The surface this binder covers is a largely hydrophobic patch, made of a short helix rich in aromatic side chains and a neighbouring stretch lined with leucines and prolines. It belongs to a methyltransferase family protein from Solirubrobacterales.

Target sequence: MRTELRTARAAAYERARPEILDHVPLTARRVLDLGCATGTTGAALKARQEAEVTGIEIEPDYAREAEPRLDRVLCADAATVPDDLHGPFDALIAADILEHLTDPWTTLRAYADLLAPGATVVISLPNVAHWSAYAFLARGRWPRKPEGIFDATHLRWFTRRDALDLLTQAGLAPHTVVRRRWLLTRGSRLDRLAPPLTLFTFQHVIAARKPA

The binder is a 66-residue minibinder with three helices.

Starting sequence: QYRSEFGDQPPSRKELREFARVAKELKRNHPDNPYARAGLRQGRRELMILVKRGYLTEEEVREILD

In silico complex, binder last:
Amino acid sequence: MRTELRTARAAAYERARPEILDHVPLTARRVLDLGCATGTTGAALKARQEAEVTGIEIEPDYAREAEPRLDRVLCADAATVPDDLHGPFDALIAADILEHLTDPWTTLRAYADLLAPGATVVISLPNVAHWSAYAFLARGRWPRKPEGIFDATHLRWFTRRDALDLLTQAGLAPHTVVRRRWLLTRGSRLDRLAPPLTLFTFQHVIAARKPA
Amino acid sequence: QYRSEFGDQPPSRKELREFARVAKELKRNHPDNPYARAGLRQGRRELMILVKRGYLTEEEVREILD
Repeated sequence: MRTELRTARAAAYERARPEILDHVPLTARRVLDLGCATGTTGAALKARQEAEVTGIEIEPDYAREAEPRLDRVLCADAATVPDDLHGPFDALIAADILEHLTDPWTTLRAYADLLAPGATVVISLPNVAHWSAYAFLARGRWPRKPEGIFDATHLRWFTRRDALDLLTQAGLAPHTVVRRRWLLTRGSRLDRLAPPLTLFTFQHVIAARKPA
Repeated sequence: QYRSEFGDQPPSRKELREFARVAKELKRNHPDNPYARAGLRQGRRELMILVKRGYLTEEEVREILD
């Protein structure tokens, strides 16, 4: 039982994120990963290119597992920029973390200040406008689930527009929006030709640039 | 607007079956609920986009929503 629960949880946090890495430029050299978990995304990045990856992770066990995989790991709450974290970074990854923060607007702006001009930011957020939200509201419910859009640990909820506004309010310029479905494989290169499917999008991955 | 670089694959058959089950339950049990009506209206619009793109037929959309 405990081993199976540990394995299932570890598998969820040990999965590299190719949908995130596809938007990190091959030229990125100093990368900050907010909520780096066990460091598998950063490790995949370092295997792909010459990069120095700094991770921030609140869970001590995950941070310890990330330490041999990344160049630096700070075991800390990402909500506040650690005092000993210094830029500039040329890429920021914030995958599945901002919805867990009380004030993601202030937090994202603070990390954006550590970015070099022209740096890339990649975020990932659940889509509150998924069709299941309409169904739950019609039944008079807002569930608290162990995972997914209605994860009990979520403190903020974002539509596509709200996610774009989050980035622009941090002084960032979004340029690419990827719609992810539940249990999806990697999207095709022709996605830019497809219309938005808001109700069938469970998560948005958004790439933005810090202006020069 | 912002452009998309990665694919917008059609919903899986599993996702469509789950949506269809819920849509029919909402029509039966919550026909006048504003969230149910909004969700079904938007769902029809998005499924017709899939028809235009060749992922579904109009008959399949009718089977999902009716």

All the structures and binding outcomes here come from computation, and none has been measured. At the outset, the binder's second helix lays Phe19 against the target's Trp131 and Phe200, while Glu46 on its third helix hydrogen-bonds to the target's backbone at Thr198 and Leu199. Each trial makes one or two swaps in the best design so far, which I'll call the template.

Trial 1 is G39L, and our model estimates that it boosts binding. The binder's Gly39, in the third helix, only grazes the target's Tyr134 and Leu199. Leucine rests against both and reaches Trp131 too, so it probably fills a hydrophobic hollow that glycine leaves empty. G39L goes into the template.

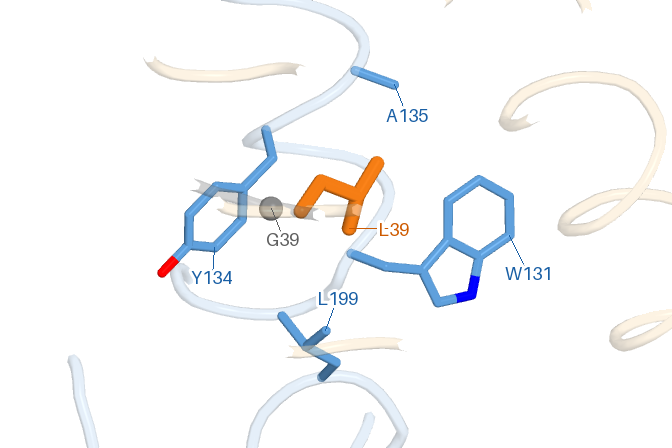
G39L beside the target's Trp131, Tyr134 and Leu199, with the old side chain in gray, the new one in orange and target residues in blue. Dashes in these pictures mark polar contacts in a single prediction; only those that persist from model to model count as bonds in the text.

Trial 2 is N33L, which I'd call a heavy loser for predicted binding. The binder's Asn33 sits in the loop before the third helix, against the target's Ala138. With leucine, no reliable complex emerges. Asparagine often steadies turns through hydrogen bonds that leucine cannot make, which may be the trouble.

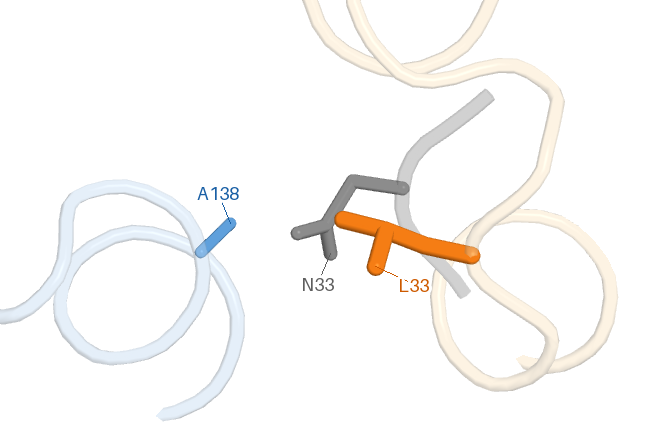
N33L next to the target's Ala138.

Upon L16F, in trial 3, the complex is predicted to form about as readily as before. Either side chain on the binder's second helix leans on the target's Phe200, so the ring seems to offer little extra. The template keeps Leu16.

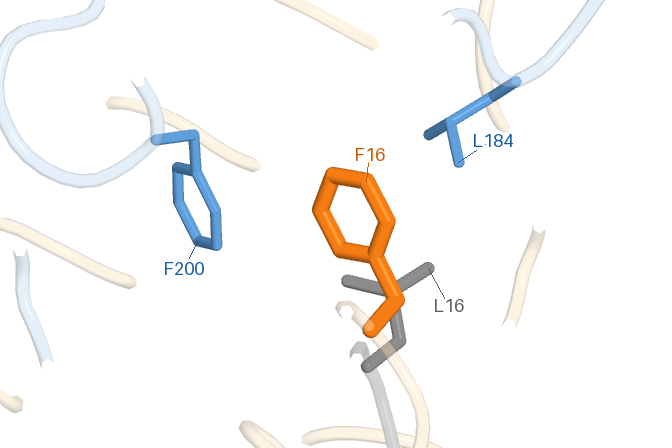
L16F with the target's Leu184 and Phe200.

Bottom line on trial 4, F19H with H30M: far poorer predicted binding, and no dependable placement of the binder. Its Phe19 normally bridges the target's Trp131 and Phe200, while His30, in a loop, only brushes Ala138 and Arg139. I suspect the more polar histidine is a poor fit between two aromatic rings, though either swap could be responsible.

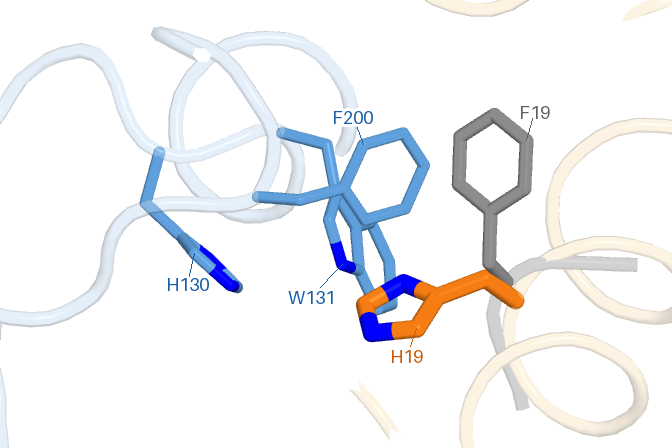
F19H laid onto the earlier design's pose, near the target's His130, Trp131 and Phe200.

Once E18R and E46K are introduced in trial 5, the binder is expected to be much weaker, and it finds no convincing position. Its Glu18 lies against the target's Trp131, and Glu46 runs along Leu197 to Phe200. Lysine cannot accept backbone hydrogen bonds as glutamate does, a plausible cause, but two charges are reversed at once. Both glutamates stay.

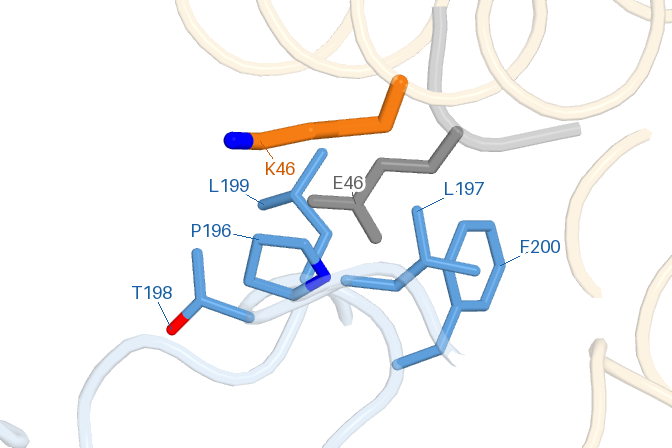
E46K along the target's loop from Pro196 to Phe200.

For trial 6, Q9Y, our model estimates stronger binding. Gln9, in the binder's first loop, hardly reaches the target's Arg181, whereas tyrosine lies against Arg180 and Leu197. The binder also repositions, bringing its Tyr55 onto the target's Leu183. The gain could come from the broad ring or from the new seating. Q9Y is carried forward.

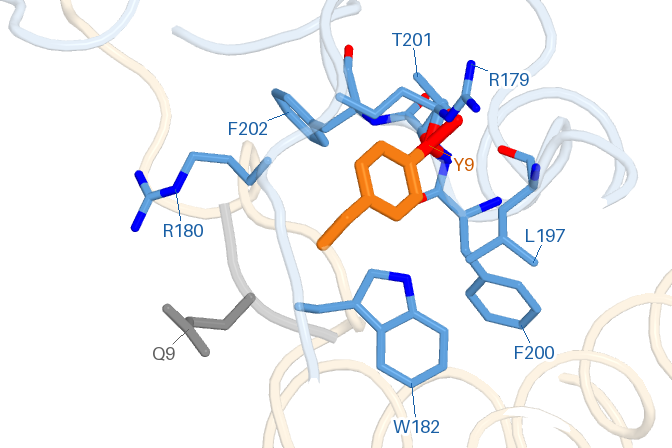
Q9Y among the target's Arg180, Trp182, Leu197 and Phe200.

Trial 7 changes that position again with Y9N, and I'd call it neutral for predicted binding. Asparagine keeps the contact with the target's Arg180 but gives up Leu197, and the binder's Tyr55 leaves Leu183. So the ring looks dispensable, and these contacts don't fully explain the previous gain. Tyr9 remains in the template.

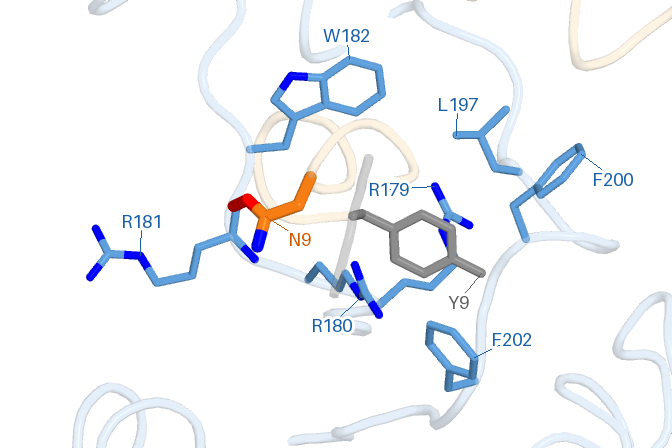
Y9N near the target's Arg180, Trp182 and Leu197.

Upon E15N and Y55K, in trial 8, the modelled complex forms less readily. The binder's Glu15, on the second helix, hydrogen-bonds to the target's His130 and Trp131; the shorter asparagine loses both and merely skims Arg181. Lys55, in the loop after the third helix, drops tyrosine's contact with Leu183 and finds no lasting partner. Either loss could matter, and neither swap is kept.

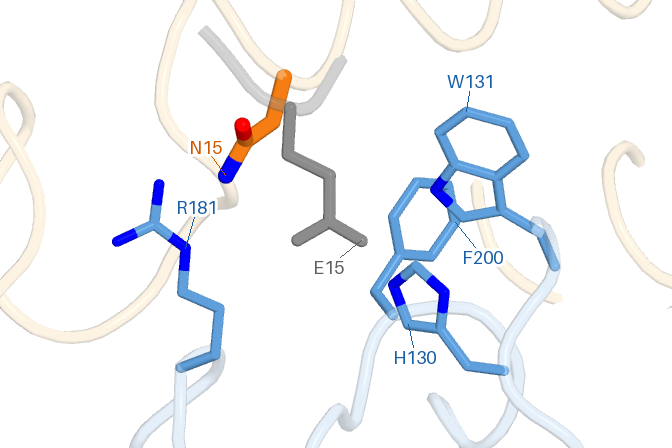
E15N with the target's His130, Trp131 and Arg181.

Bottom line on trial 9, R53L with Y55F: improved predicted binding. The direct contacts don't explain it. The binder's Arg53, late in the third helix, gives up the target's Trp182 for a leucine that just grazes Ala194, and Phe55 loses tyrosine's hold on Leu183. The binder does move, and its Tyr9 picks up Trp182. Shedding a positive charge near an arginine-rich stretch of the target might help. Both swaps join the template.

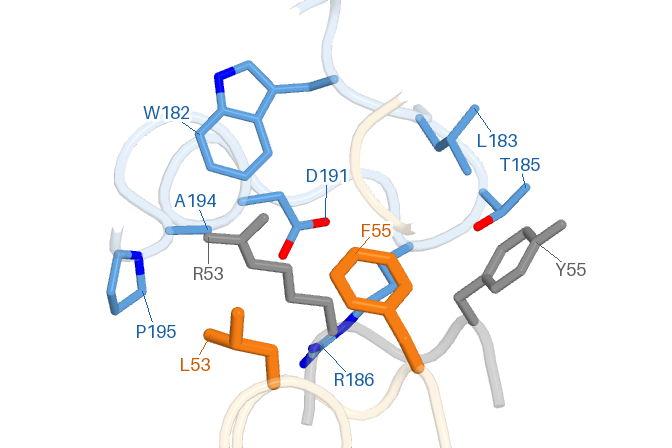
R53L and Y55F near the target's Trp182, Leu183 and Ala194.

Once L16A and E25S are made in trial 10, the binder becomes far weaker in the prediction. Both shorten side chains on its second helix. Ala16 scarcely reaches the target's Phe200, and Ser25 cannot keep glutamate's salt bridge to Arg139. Neighbouring contacts go too, including the binder's Glu46 against Thr198. The blame can't be divided, and the template stands.

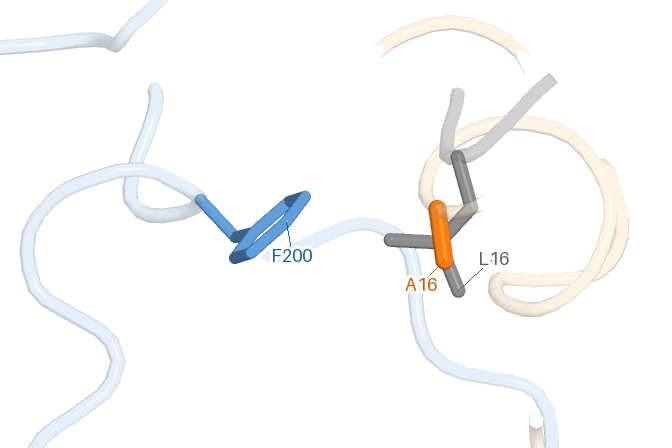
L16A beside the target's Phe200.

In trial 11, our model estimates that D8R with F19V sharply diminishes binding, leaving no trustworthy complex. Valine is hydrophobic but probably too short to span the target's Trp131 and Phe200 as the binder's Phe19 does. Asp8, in the first loop, makes only glancing contact with the target's Arg180 and Phe200, yet an arginine there could add charge repulsion.

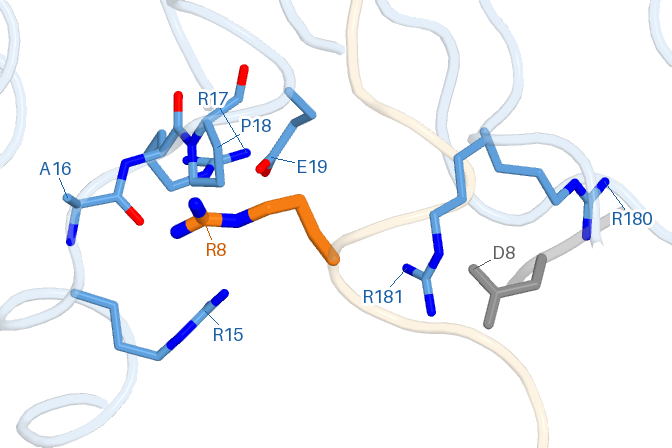
D8R laid onto the earlier design's pose, near the target's Arg15, Arg180 and Arg181.

Trial 12 pairs P10D with G43A, and I'd call it a winner for predicted binding. Asp10, at the start of the binder's second helix, loses proline's contact with the target's Leu183. Ala43, in the third helix, only brushes Leu199, as glycine does. The benefit may be indirect: alanine stabilizes helices, and the binder resettles so that its Ser12 hydrogen-bonds to the backbone of Leu183 and its Glu15 meets Trp182. The template takes both swaps.

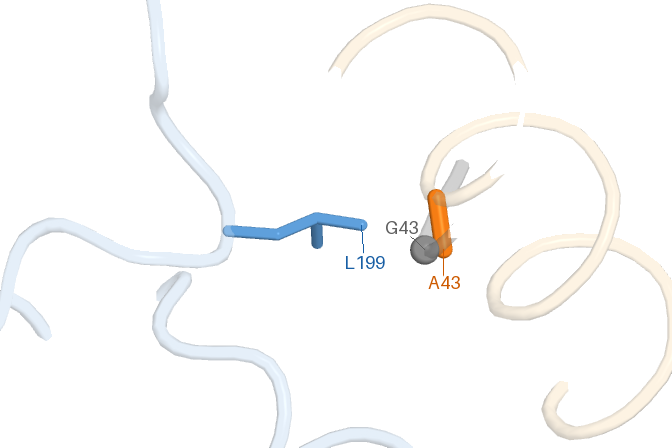
G43A next to the target's Leu199.

Upon F6M and L16E, in trial 13, the complex is expected to form about as readily. Position 6, in the binder's first helix, now has no persistent target contact with either side chain. Position 16 has come to face the target's Leu183, and glutamate touches it as leucine does, perhaps through the carbon part of its side chain. The binder's Ser12 loses its hydrogen bond while Leu56 gains the target's Leu184. The template is unchanged.

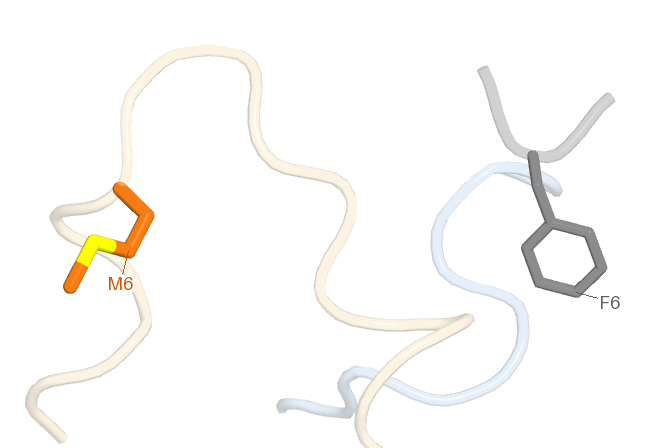
F6M, with the old binder laid onto the new pose and no target residue close enough to draw.

Bottom line on trial 14, E18L with F19S: much poorer predicted binding, with no credible bound arrangement. In the template, both binder residues touch the target's Trp131, and Phe19 also meets Phe200. Small, polar serine would leave that space unfilled. Every variant lacking Phe19 has fared badly, which points to the ring, although each carries a second swap.

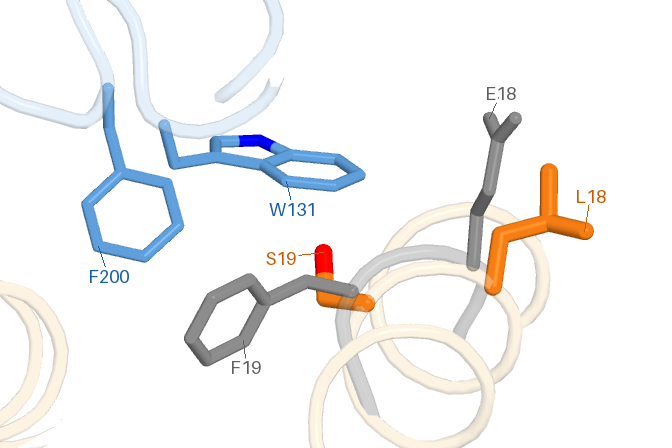
E18L and F19S laid onto the earlier design's pose, by the target's Trp131 and Phe200.

Once E15Y and L47K are introduced in trial 15, the binder is predicted to be far weaker. Tyr15 keeps none of glutamate's contacts with the target's His130, Trp131 and Trp182. Lys47, in the third helix, abandons Phe200, presumably because a charge suits that ring less than leucine does. The binder shifts, and its Ser12 and Leu16 come off Leu183. Both swaps are dropped.

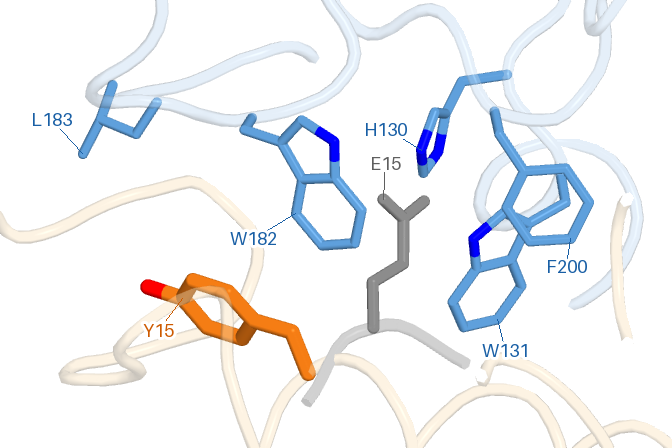
E15Y with the target's His130, Trp131 and Trp182.

Trial 16 combines F6L and Y35M, and our model estimates that binding falls. Position 6 stays clear of the target. Met35, early in the binder's third helix, retains tyrosine's contacts with the target's Leu137 and Ala138 and even adds Tyr134. Farther along that helix, however, Leu50 and Leu53 lose the target's Leu190 and Leu193. The change in seating may cost more than the local gain, so the template stays.

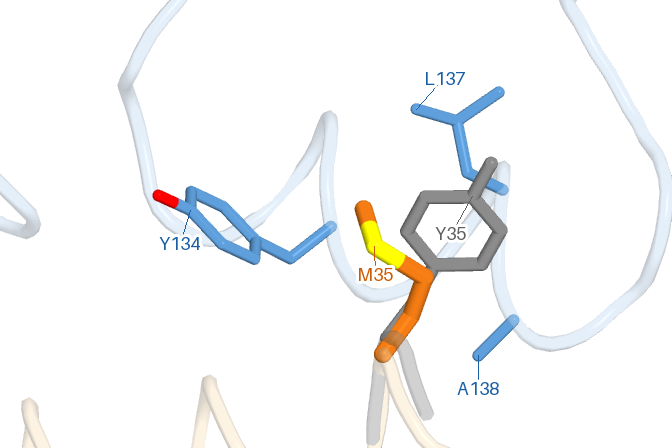
Y35M against the target's Tyr134, Leu137 and Ala138.

Trial 17 is L39K, which I'd call a big loser for predicted binding. The binder's Leu39 touches the target's Trp131, Tyr134 and Leu199, but lysine holds only Tyr134, and the binder slides out of several other contacts. Together with trial 1, this suggests a hollow that rewards hydrophobic bulk and resists a buried charge.

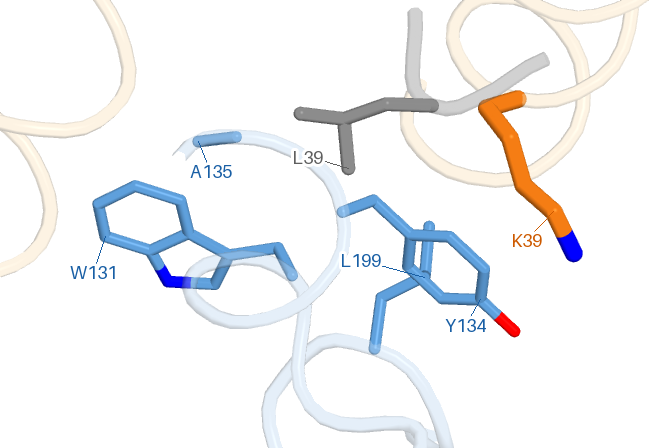
L39K among the target's Trp131, Tyr134 and Leu199.

Upon S12G and V22F, in trial 18, the modelled complex forms less readily. Gly12 trades serine's contacts with the target's Leu183 for a backbone hydrogen bond to Trp182. Phe22, in the second helix, extends valine's contact with Trp131 to Tyr134 and Ala135, but the binder's Leu26, His30 and Asn33 lose contacts with Ala135, Arg139 and Ala138, respectively. The larger ring may prop that edge open, though glycine could contribute. Neither is kept.

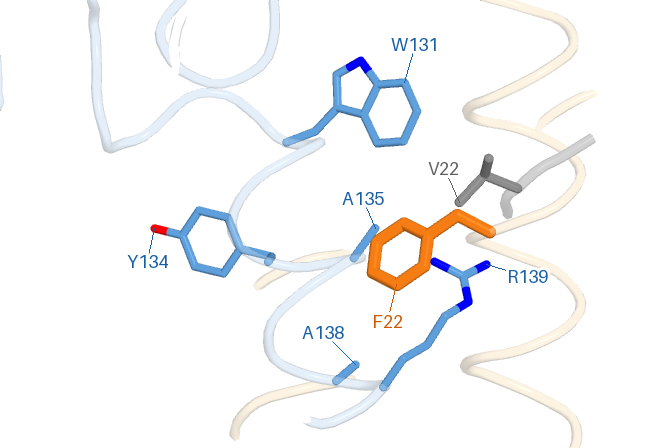
V22F beside the target's Trp131, Tyr134 and Ala135.

The best design overall is the template from trial 12, carrying Q9Y, P10D, G39L, G43A, R53L and Y55F. It is predicted to bind far better than the start, through a confidently modelled interface.

Final sequence: QYRSEFGDYDPSRKELREFARVAKELKRNHPDNPYARALLRQARRELMILVKLGFLTEEEVREILD

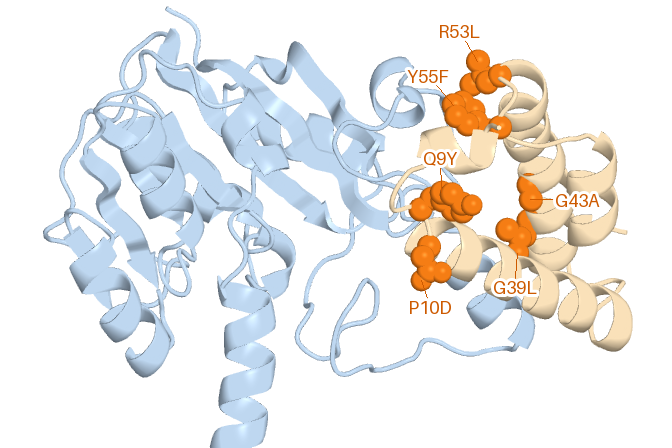
The whole final complex, with the target in pale blue, the binder in pale orange and side chains that differ from the start as orange spheres.

The predictions favor a hydrophobic centre over the target's Trp131, Tyr134, Leu199 and Phe200. Leucine at binder position 39 has the most direct support. Paired swaps also argue for phenylalanine at 19, leucine at 47 and a compact side chain at 22. In the final model, the binder's Leu50, Leu53 and Phe55 extend this cover to the target's Leu190, Leu193 and Leu197.

Around that centre, the predictions favor well-placed polar groups on the binder: Glu15 for the target's His130 and Trp131, Glu46 for the backbone of Thr198 and Leu199, Glu25 for Arg139, and Asn33 beside Ala138. Only Asn33 is tested alone. Binder positions 6, 9 and 16 accept some variety. The changes to avoid appear to be charges in the hydrophobic centre, smaller or more polar replacements for Phe19, and swaps that add a local contact while pulling the rest of the binder out of place.